A tryptophan, preceded by a proline, marks the loop at the site examined here on CutA1, a divalent ion tolerance protein from Actinomycetes. Two helical stretches and a second loop make up the rest of the site. The binder was a nanobody of 113 residues, with three variable loops, CDR1 to CDR3. All structures and binding effects described here were computed, and none was measured in a laboratory.

Target sequence: MCQVSDYVQVSTAAPSRDVAVELAQQAVGRRLAAGAQIVGPVTSVFWHLGEQGVGEEWQVLLYTTLARYPDLEACLHQAHPWTSPQVTAVPVVKGATGYLNWVSRTVDDA

Starting nanobody: QVQLVESGGGLVQPGRSLRLSCAASGYDDEILAMAWYRQAPGKQRELVASIYLSGTTNYADSVKGRFTISRDNGKNTVYLQMNSLKPEDTAVYYCNVIGDSYWGQGTQVTVSS

Folding the sequences together gives this model.
């Protein structure tokens, strides 16, 4: 039975591909996310201290359960070099049952 | 019980170099990542460079090619080699263990003629 409301895609942004890999490896290695994908470079347009900036970032997409999200967020904050990094989650509305079961099994404590 | 001691700052002319050091002590576990931040008067503290235990480094665009971060994992020490210094590099420089809330007093770098 699919439990799509119990799953989230989490995203954070990193200043380089190698930092994005570090964040993904910390999250997945601690079984706080079942897997991660790194997308980049992406162009980031932002406000900083009243000035509009443009730069490059790497987006980290992480898949986990809603139950594990608080621990994943803490892990990302503890490893992220920025003081207030983006860490956001969106619900997985639907997903293939085999994939979602794999996510649950992977992030459940052994 | 934890301590971060920055050193190596000073007053230098534009175009010169400085090497900053930071010794971390009181940490029970191996330190995953360390970074240098800087804060100029009237500005927010900004990330300058970071280095992970894996050797992965990252630099702010404003210092790429001029600054080099390195670490001695055996001594929990991180360094910042600052070449081709510019007046806009003037700031108090802080090291930090990424994810930790403790900050030392920093070391002043002043680049002026």
């Amino acid at each position: 039975m699919c439990q799509v409301s119990d799953y989230v895609q989490v995203s954070t942004a990193a200043p380089s591909r190698d930092v994005a890999v570090e964040l993904a490896q910390q999250a997945v290695g601690r079984r706080l996310a079942a897997g991660a994908q790194i997308v980049g470079p992406v162009t980031s347009v932002f406000w900083h201290l009243g000035e509009q900036g443009v730069g490059e970032e790497w987006q980290v997409l992480l898949y986990t359960t809603l139950a594990r999200y608080p621990d994943l967020e803490a892990c990302l904050h503890q490893a992220h070099p920025w003081t207030s990094p983006q860490v956001t989650a969106v619900p997985v509305v639907k997903g293939a049952t085999g994939y979602l079961n794999w996510v649950s099994r992977t992030v459940d404590d052994a | 019980q934890v301590q971060l001691v920055e050193s190596g700052g000073g007053l230098v002319q534009p175009g010169r170099s400085l090497r900053l050091s930071c010794a971390a002590s009181g940490y029970d576990d191996e330190i995953l990542a360390m970074a240098w931040y800087r804060q100029a008067p009237g500005k927010q503290r900004e990330l300058v460079a970071s280095i992970y235990l894996s050797g992965t480094t990252n630099y702010a665009d404003s210092v790429k090619g001029r600054f080099t971060i390195s670490r001695d994992n055996g001594k929990n020490t991180v360094y910042l080699q600052m070449n081709s210094l510019k007046p806009e590099d003037t700031a108090v420089y802080y090291c930090n263990v990424i994810g930790d809330s403790y900050w030392g007093q920093g070391t002043q770098v002043t680049v002026s003629s």

Residues are numbered sequentially along each chain, not by an antibody scheme. Each step applied substitutions to the template, meaning the best nanobody design so far. The starting design had no reliable modeled position on the target.

## Step 1: Asn58→Tyr

Asn58, in CDR2, had no contacts that could be assigned. When Asn58→Tyr was introduced, the predicted complex was tighter. The tyrosine packed against target Pro15, Ser16 and Val19, probably giving this largely nonpolar patch a broader surface than a small amide could. The variant became the template.

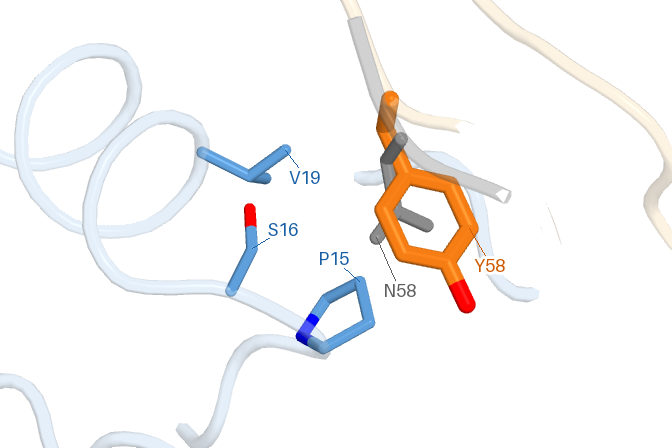
Asn58→Tyr near target Pro15, Ser16 and Val19, with the old side chain in gray, the new one in orange and target residues in blue. Only one of the repeated predictions is pictured each time, with dashes for its possible hydrogen bonds; the discussion ignores those that don't recur across predictions.

## Step 2: Leu32→Arg/Ser54→Thr/Gly99→Ser

Leu32 (CDR1) lay against target Gln26 and Ala79, Ser54 (CDR2) hydrogen-bonded to target Glu22, and Gly99 (CDR3) grazed target His77 and Gln78. The variant seemed, in the model, to bind far less strongly than the template and could not be placed reliably. A charge replacing leucine's nonpolar contact was one possible cause, though the three effects were not separable.

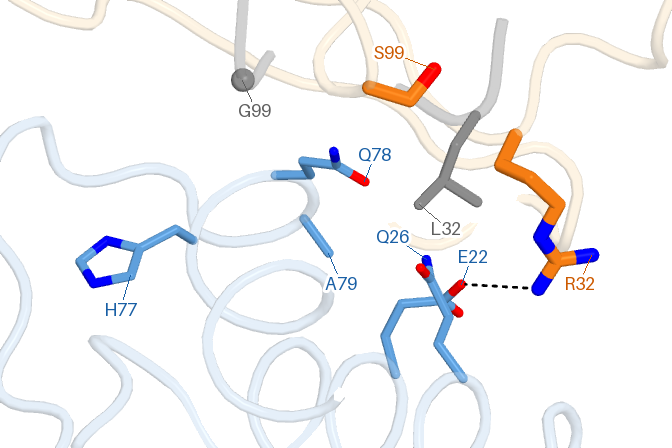
Leu32→Arg and Gly99→Ser with target Glu22, Gln26, His77, Gln78 and Ala79.

## Step 3: Ala33→Leu/Thr56→Val/Gly99→Lys

Ala33 (CDR1) had no steady contact. Thr56 (CDR2) packed against target Asp18 and hydrogen-bonded to Glu22, while Gly99 only brushed target His77 and Gln78. The variant was expected to bind more strongly and became the template.

Lys99 hydrogen-bonded to the target backbone at His77, His80 and Trp82 and rested against His77 and Thr83. Its amine may have suited the carbonyl oxygens exposed where the helix ends. Val56 gave up the hydrogen bond but covered target Asp18, Val19 and Glu22, and Leu33 lightly touched target Ala79, His80 and Pro81.

Elsewhere, binder Tyr52 gained contact with target Val19, and binder Tyr58 traded target Ser16 for packing and a hydrogen bond with Trp82. Binder Tyr37 and Gln44 lost their contacts with target Pro81 and Leu49, respectively. No single substitution could be credited with the gain.

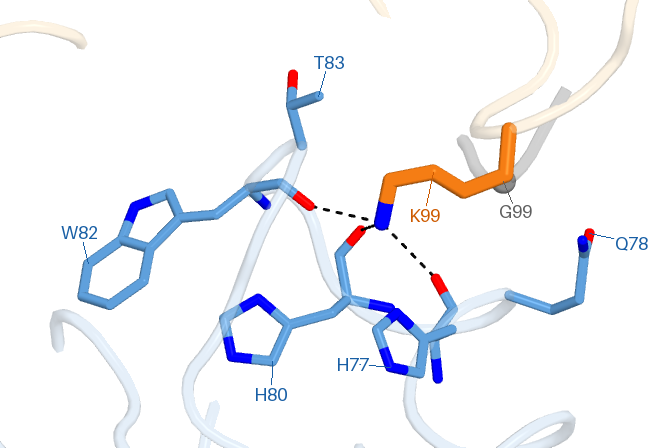
Gly99→Lys with target His77, Gln78, His80, Trp82 and Thr83.

## Step 4: Leu32→Lys

Leu32 still sat against target Gln26 and Ala79. The lysine form was predicted to perform far worse than the template, with no dependable binding position. Although the acidic target Glu22 was nearby, a flexible, charged chain was apparently a poor replacement for leucine's compact hydrocarbon.

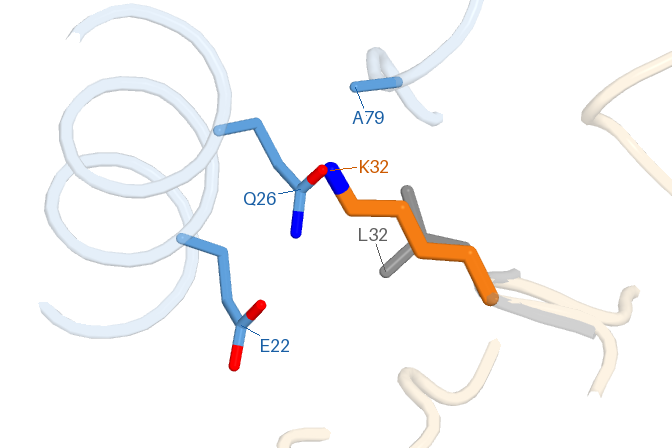
Leu32→Lys, overlaid on the template's pose, with target Glu22, Gln26 and Ala79.

## Step 5: Leu32→Pro/Thr57→Val/Lys99→Asp

Leu32 contacted target Gln26 and Ala79, Thr57 (CDR2) skimmed target Val19, and Lys99 held three hydrogen bonds to the target backbone. The substitutions left the nanobody a much weaker predicted binder that could not be docked with confidence. Aspartate cannot ordinarily donate hydrogen bonds to carbonyls, and proline may have distorted CDR1, but neither was tested alone.

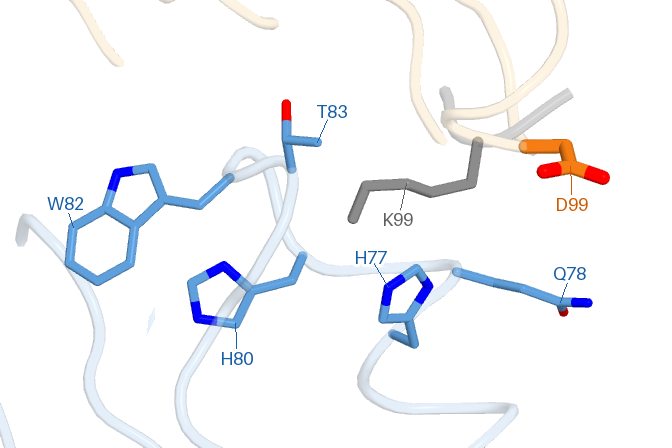
Lys99→Asp with target His77, Gln78, His80, Trp82 and Thr83.

## Step 6: Ser54→His

The hydroxyl-bearing Ser54 was hydrogen-bonded to target Glu22. Modeling suggested that histidine greatly loosened binding, and no reliable complex emerged. The ring was probably too bulky to reproduce serine's short reach to the carboxylate.

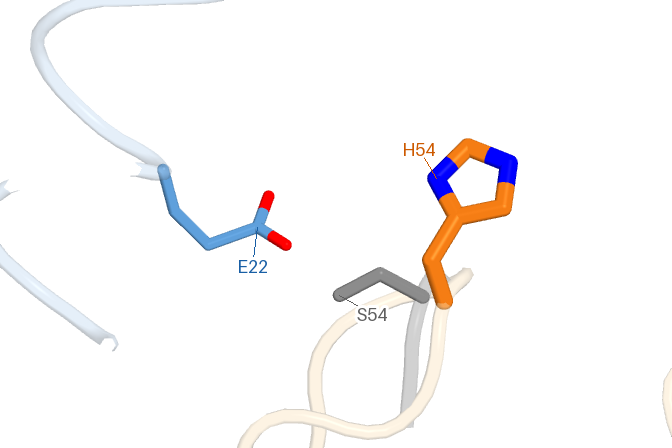
Ser54→His, overlaid on the template's pose, with target Glu22.

## Step 7: Leu33→Phe

Leu33 made only glancing contact with target Ala79, His80 and Pro81. With phenylalanine introduced, the computed complex was far weaker and its arrangement uncertain. The light contact may have concealed a confined space, adequate for alanine or leucine but not for a rigid ring.

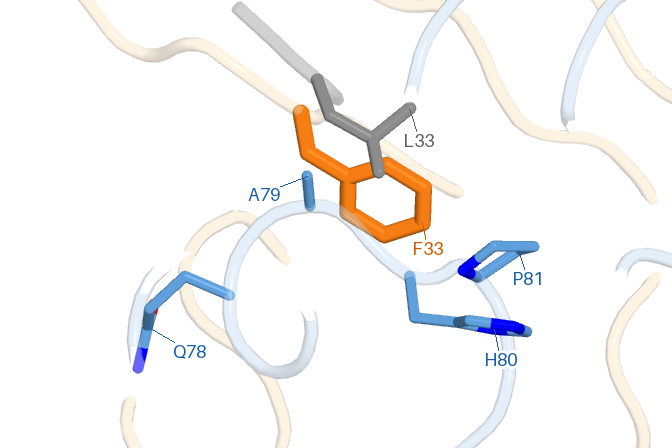
Leu33→Phe with target Gln78, Ala79, His80 and Pro81.

## Step 8: Lys99→Asn

Lys99 bonded to the target backbone at His77, His80 and Trp82 and packed against His77 and Thr83. The asparagine variant appeared in the model to bind less strongly than the template. Asn99 merely rested on target Gln78. Being shorter and neutral, it probably could not replace the amine among the carbonyls, which supported a real role for Lys99.

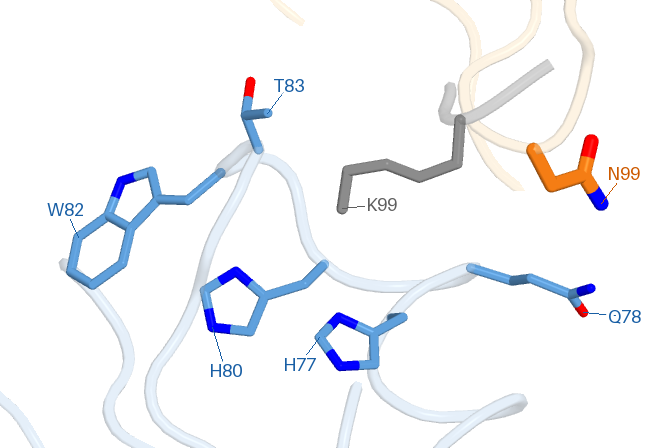
Lys99→Asn with target His77, Gln78, His80, Trp82 and Thr83.

## Step 9: Tyr58→Trp

Tyr58 packed against target Pro15, Pro81 and Trp82 and hydrogen-bonded to Trp82. The tryptophan variant was expected to show weaker binding. It kept only the Pro15 contact, although binder Leu33 settled more firmly on target Pro81. The larger ring, lacking a hydroxyl, seemed unable to bridge the two target loops.

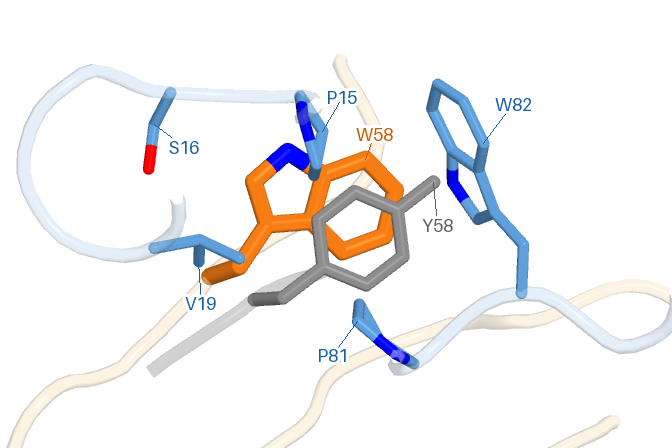
Tyr58→Trp with target Pro15, Ser16, Val19, Pro81 and Trp82.

## Step 10: Val56→Ile/Tyr58→Arg/Ile98→Arg

Val56 covered target Asp18, Val19 and Glu22, Tyr58 spanned target Pro15, Pro81 and Trp82, and Ile98 (CDR3) just reached target Gln78. This form was predicted to perform far worse than the template and had no trustworthy position. Losing the ring between the target prolines was a plausible cause, though this step could not distinguish it from the other changes.

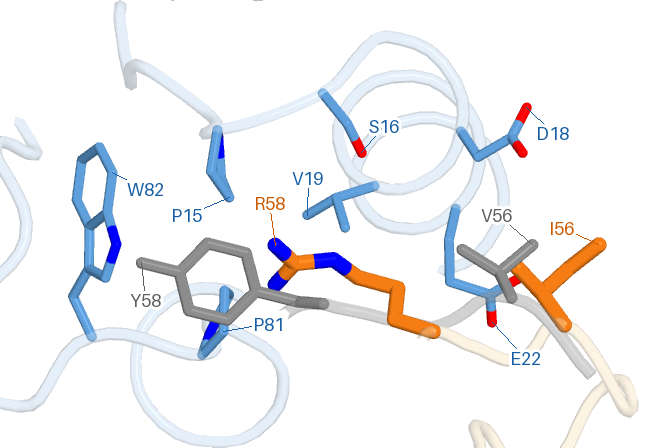
Tyr58→Arg and Val56→Ile with target Pro15, Asp18, Val19, Glu22, Pro81 and Trp82.

## Step 11: Leu32→Tyr/Ser54→Thr/Tyr58→Leu

Leu32 lay against target Gln26 and Ala79, Ser54 bonded to target Glu22, and Tyr58 engaged both target prolines and Trp82. The combination left a weaker predicted binder.

Tyr32 kept leucine's contacts and added a hydrogen bond to target Glu22, while Thr54 retained its bond to Glu22 and also packed against it. Leu58 reached target Pro15 and Pro81 but not Trp82. That loss was the most visible explanation, although no substitution was isolated.

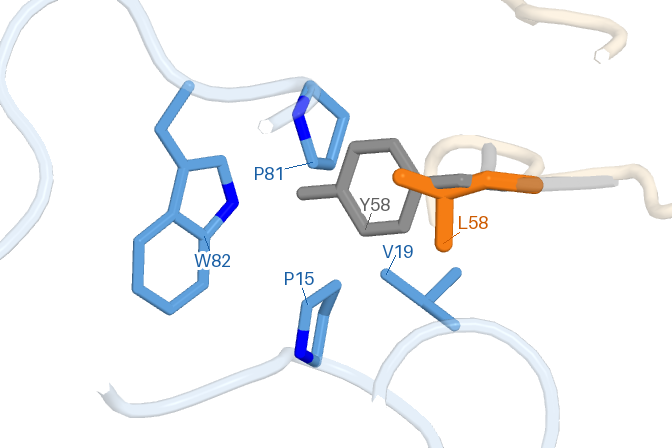
Tyr58→Leu with target Pro15, Val19, Pro81 and Trp82.

## Step 12: Leu33→Asp

Leu33 lightly touched target Ala79, His80 and Pro81. The modeling suggested that aspartate sharply loosened binding, leaving no credible complex. A carboxylate here would probably have been partly shielded from water without a good partner. Together with step 7, this pointed to a position sensitive to both charge and bulk.

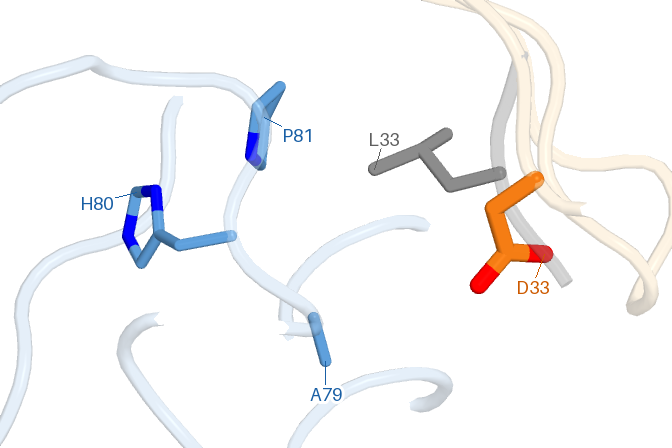
Leu33→Asp, overlaid on the template's pose, with target Ala79, His80 and Pro81.

## Step 13: Tyr58→Arg

Tyr58, which joined target Pro15 to Pro81 and Trp82, was this time replaced by arginine alone. The predicted complex was far weaker and could not be positioned reliably. This substitution was thus sufficient to explain step 10. The target's ring-rich patch appeared to accept nonpolar side chains more readily than a charged one.

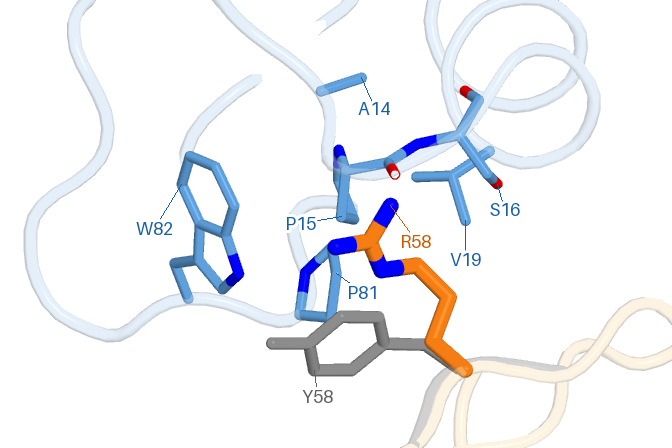
Tyr58→Arg, overlaid on the template's pose, with target Pro15, Val19, Pro81 and Trp82.

## Step 14: Ile98→Asn

Ile98 made only marginal contact with target Gln78. The asparagine variant seemed, by prediction, to bind more strongly and became the template. Residue 98 now hydrogen-bonded to target Gln78 through its own backbone. The side chain's effect was therefore probably indirect, perhaps letting CDR3 settle more easily than the branched isoleucine had.

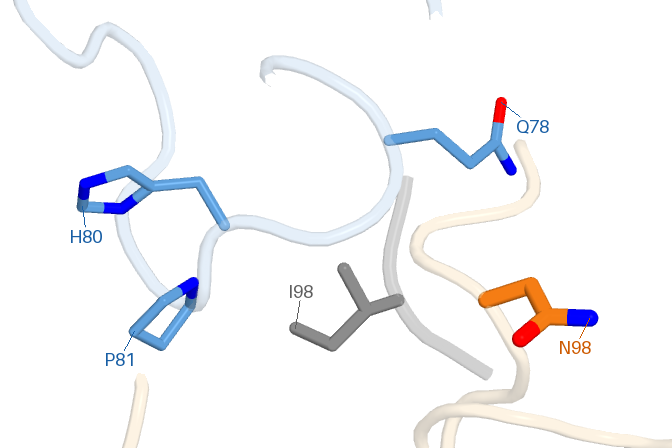
Ile98→Asn with target Gln78, His80 and Pro81.

## Step 15: Tyr52→Arg

Tyr52, in CDR2, packed against target Val19 and Glu22 and hydrogen-bonded to the backbone of target Ala79, linking the two helices. The arginine variant was expected to bind far more weakly, and its placement was unresolved. Any attraction to target Glu22 apparently did not compensate for the missing ring and hydroxyl.

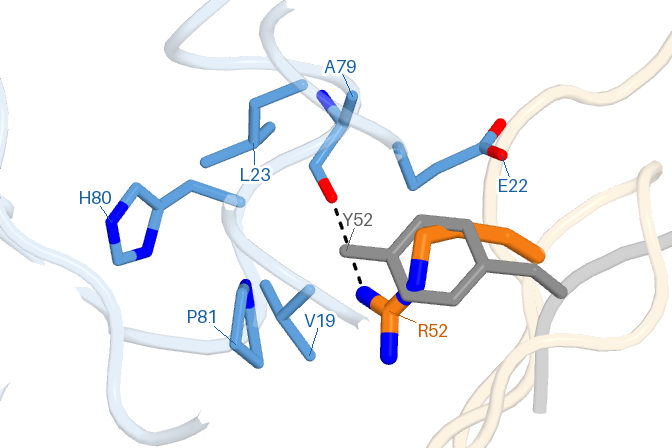
Tyr52→Arg with target Val19, Glu22, Leu23 and Ala79.

## Step 16: Tyr52→Lys

The same tyrosine, lying on target Val19 and Glu22 and bonded to Ala79, was next replaced by lysine. This form was computed to perform far worse than the template and likewise lacked a dependable position. A flexible cation probably could not fill the space between the helices as the flat ring did.

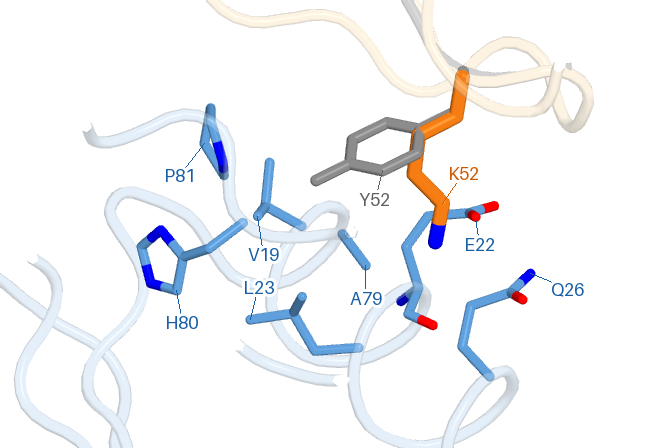
Tyr52→Lys, overlaid on the template's pose, with target Val19, Glu22, Leu23 and Ala79.

## Step 17: Tyr52→Phe

This substitution removed only the hydroxyl of Tyr52, the residue bonded to the backbone of target Ala79. It left the nanobody a much weaker predicted binder. Phe52 still packed against target Val19 and Glu22 and touched Ala79, but the hydrogen bond was gone, suggesting that packing alone was insufficient.

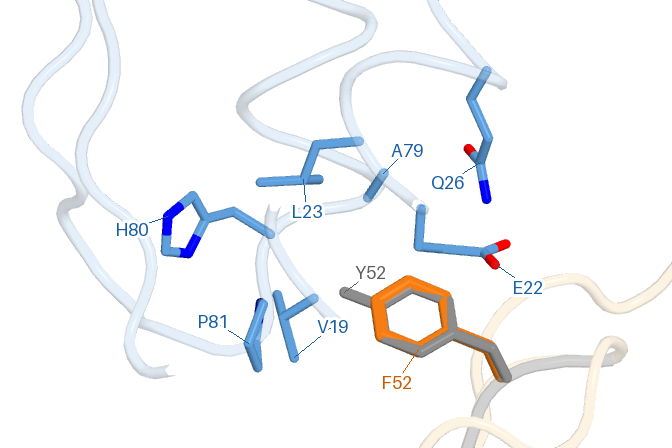
Tyr52→Phe with target Val19, Glu22, Leu23 and Ala79.

## Step 18: Tyr52→His

Histidine offered a smaller, polar ring in place of the tyrosine that contacted target Val19, Glu22 and Ala79. The modeled complex suggested that it loosened binding greatly.

His52 kept the Ala79 hydrogen bond and the Glu22 contact but missed Val19. Binder Leu32 lost target Gln26 and binder Tyr58 lost target Trp82, although binder Lys99 gained packing on target His77 and Thr83. The shorter ring may have shifted the whole interface, so the hydrogen bond alone also seemed insufficient.

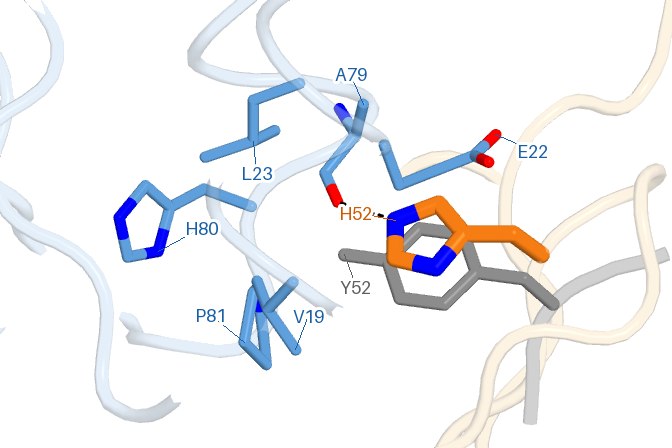
Tyr52→His with target Val19, Glu22, Leu23 and Ala79.

## Step 19: Ser50→Arg

Ser50, in CDR2, only grazed target Pro81. When arginine was introduced, the predicted complex was far weaker. Arg50 packed against Pro81, but binder Tyr52 lost its packing on target Val19 and binder Tyr58 its packing on target Trp82. The long side chain probably gained its contact by displacing more valuable ones.

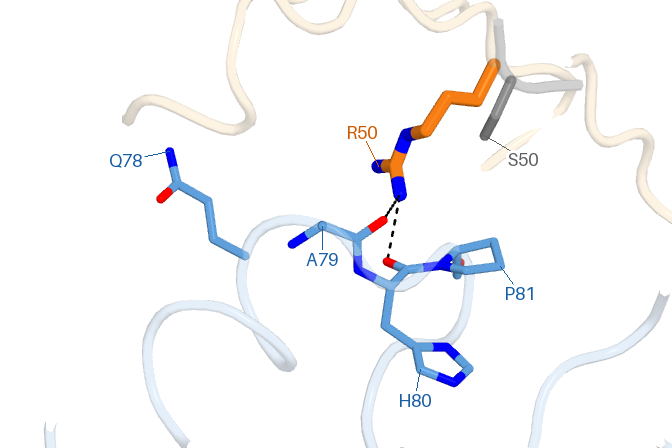
Ser50→Arg with target Gln78, Ala79, His80 and Pro81.

## The final design and the target's preferences

The best design was the template from step 14, carrying Ala33→Leu/Thr56→Val/Asn58→Tyr/Ile98→Asn/Gly99→Lys. It was predicted to bind far better than the starting nanobody, with moderate confidence in the modeled interface.

Final nanobody: QVQLVESGGGLVQPGRSLRLSCAASGYDDEILLMAWYRQAPGKQRELVASIYLSGVTYYADSVKGRFTISRDNGKNTVYLQMNSLKPEDTAVYYCNVNKDSYWGQGTQVTVSS

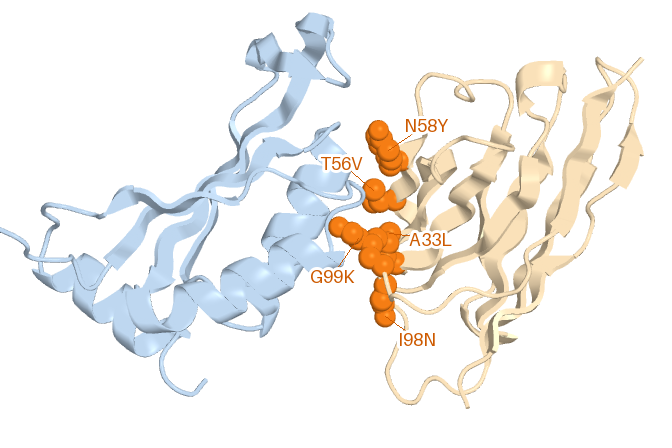
The final complex, with the target in pale blue, the binder in pale orange and the side chains that differ from the start as orange spheres.

The predictions favored two binder tyrosines that each combined packing with a hydrogen bond: Tyr52 between target Val19, Glu22 and Ala79, and Tyr58 across target Pro15, Pro81 and Trp82. They also favored a long, positively charged donor at binder position 99, facing the target backbone at His77, His80 and Trp82, and asparagine over isoleucine at position 98, beside target Gln78.

Around these, the preferred design had a small hydroxyl at binder position 54 for target Glu22 and modest nonpolar side chains at 32, 33 and 56, although the last two were introduced only in combination. Framework Leu47 added packing on target Pro81. The predictions argued against positive charge at binder positions 32, 50, 52 and 58, negative charge at 33, rings at 33 and 54, and replacements that preserved only part of either tyrosine's contacts.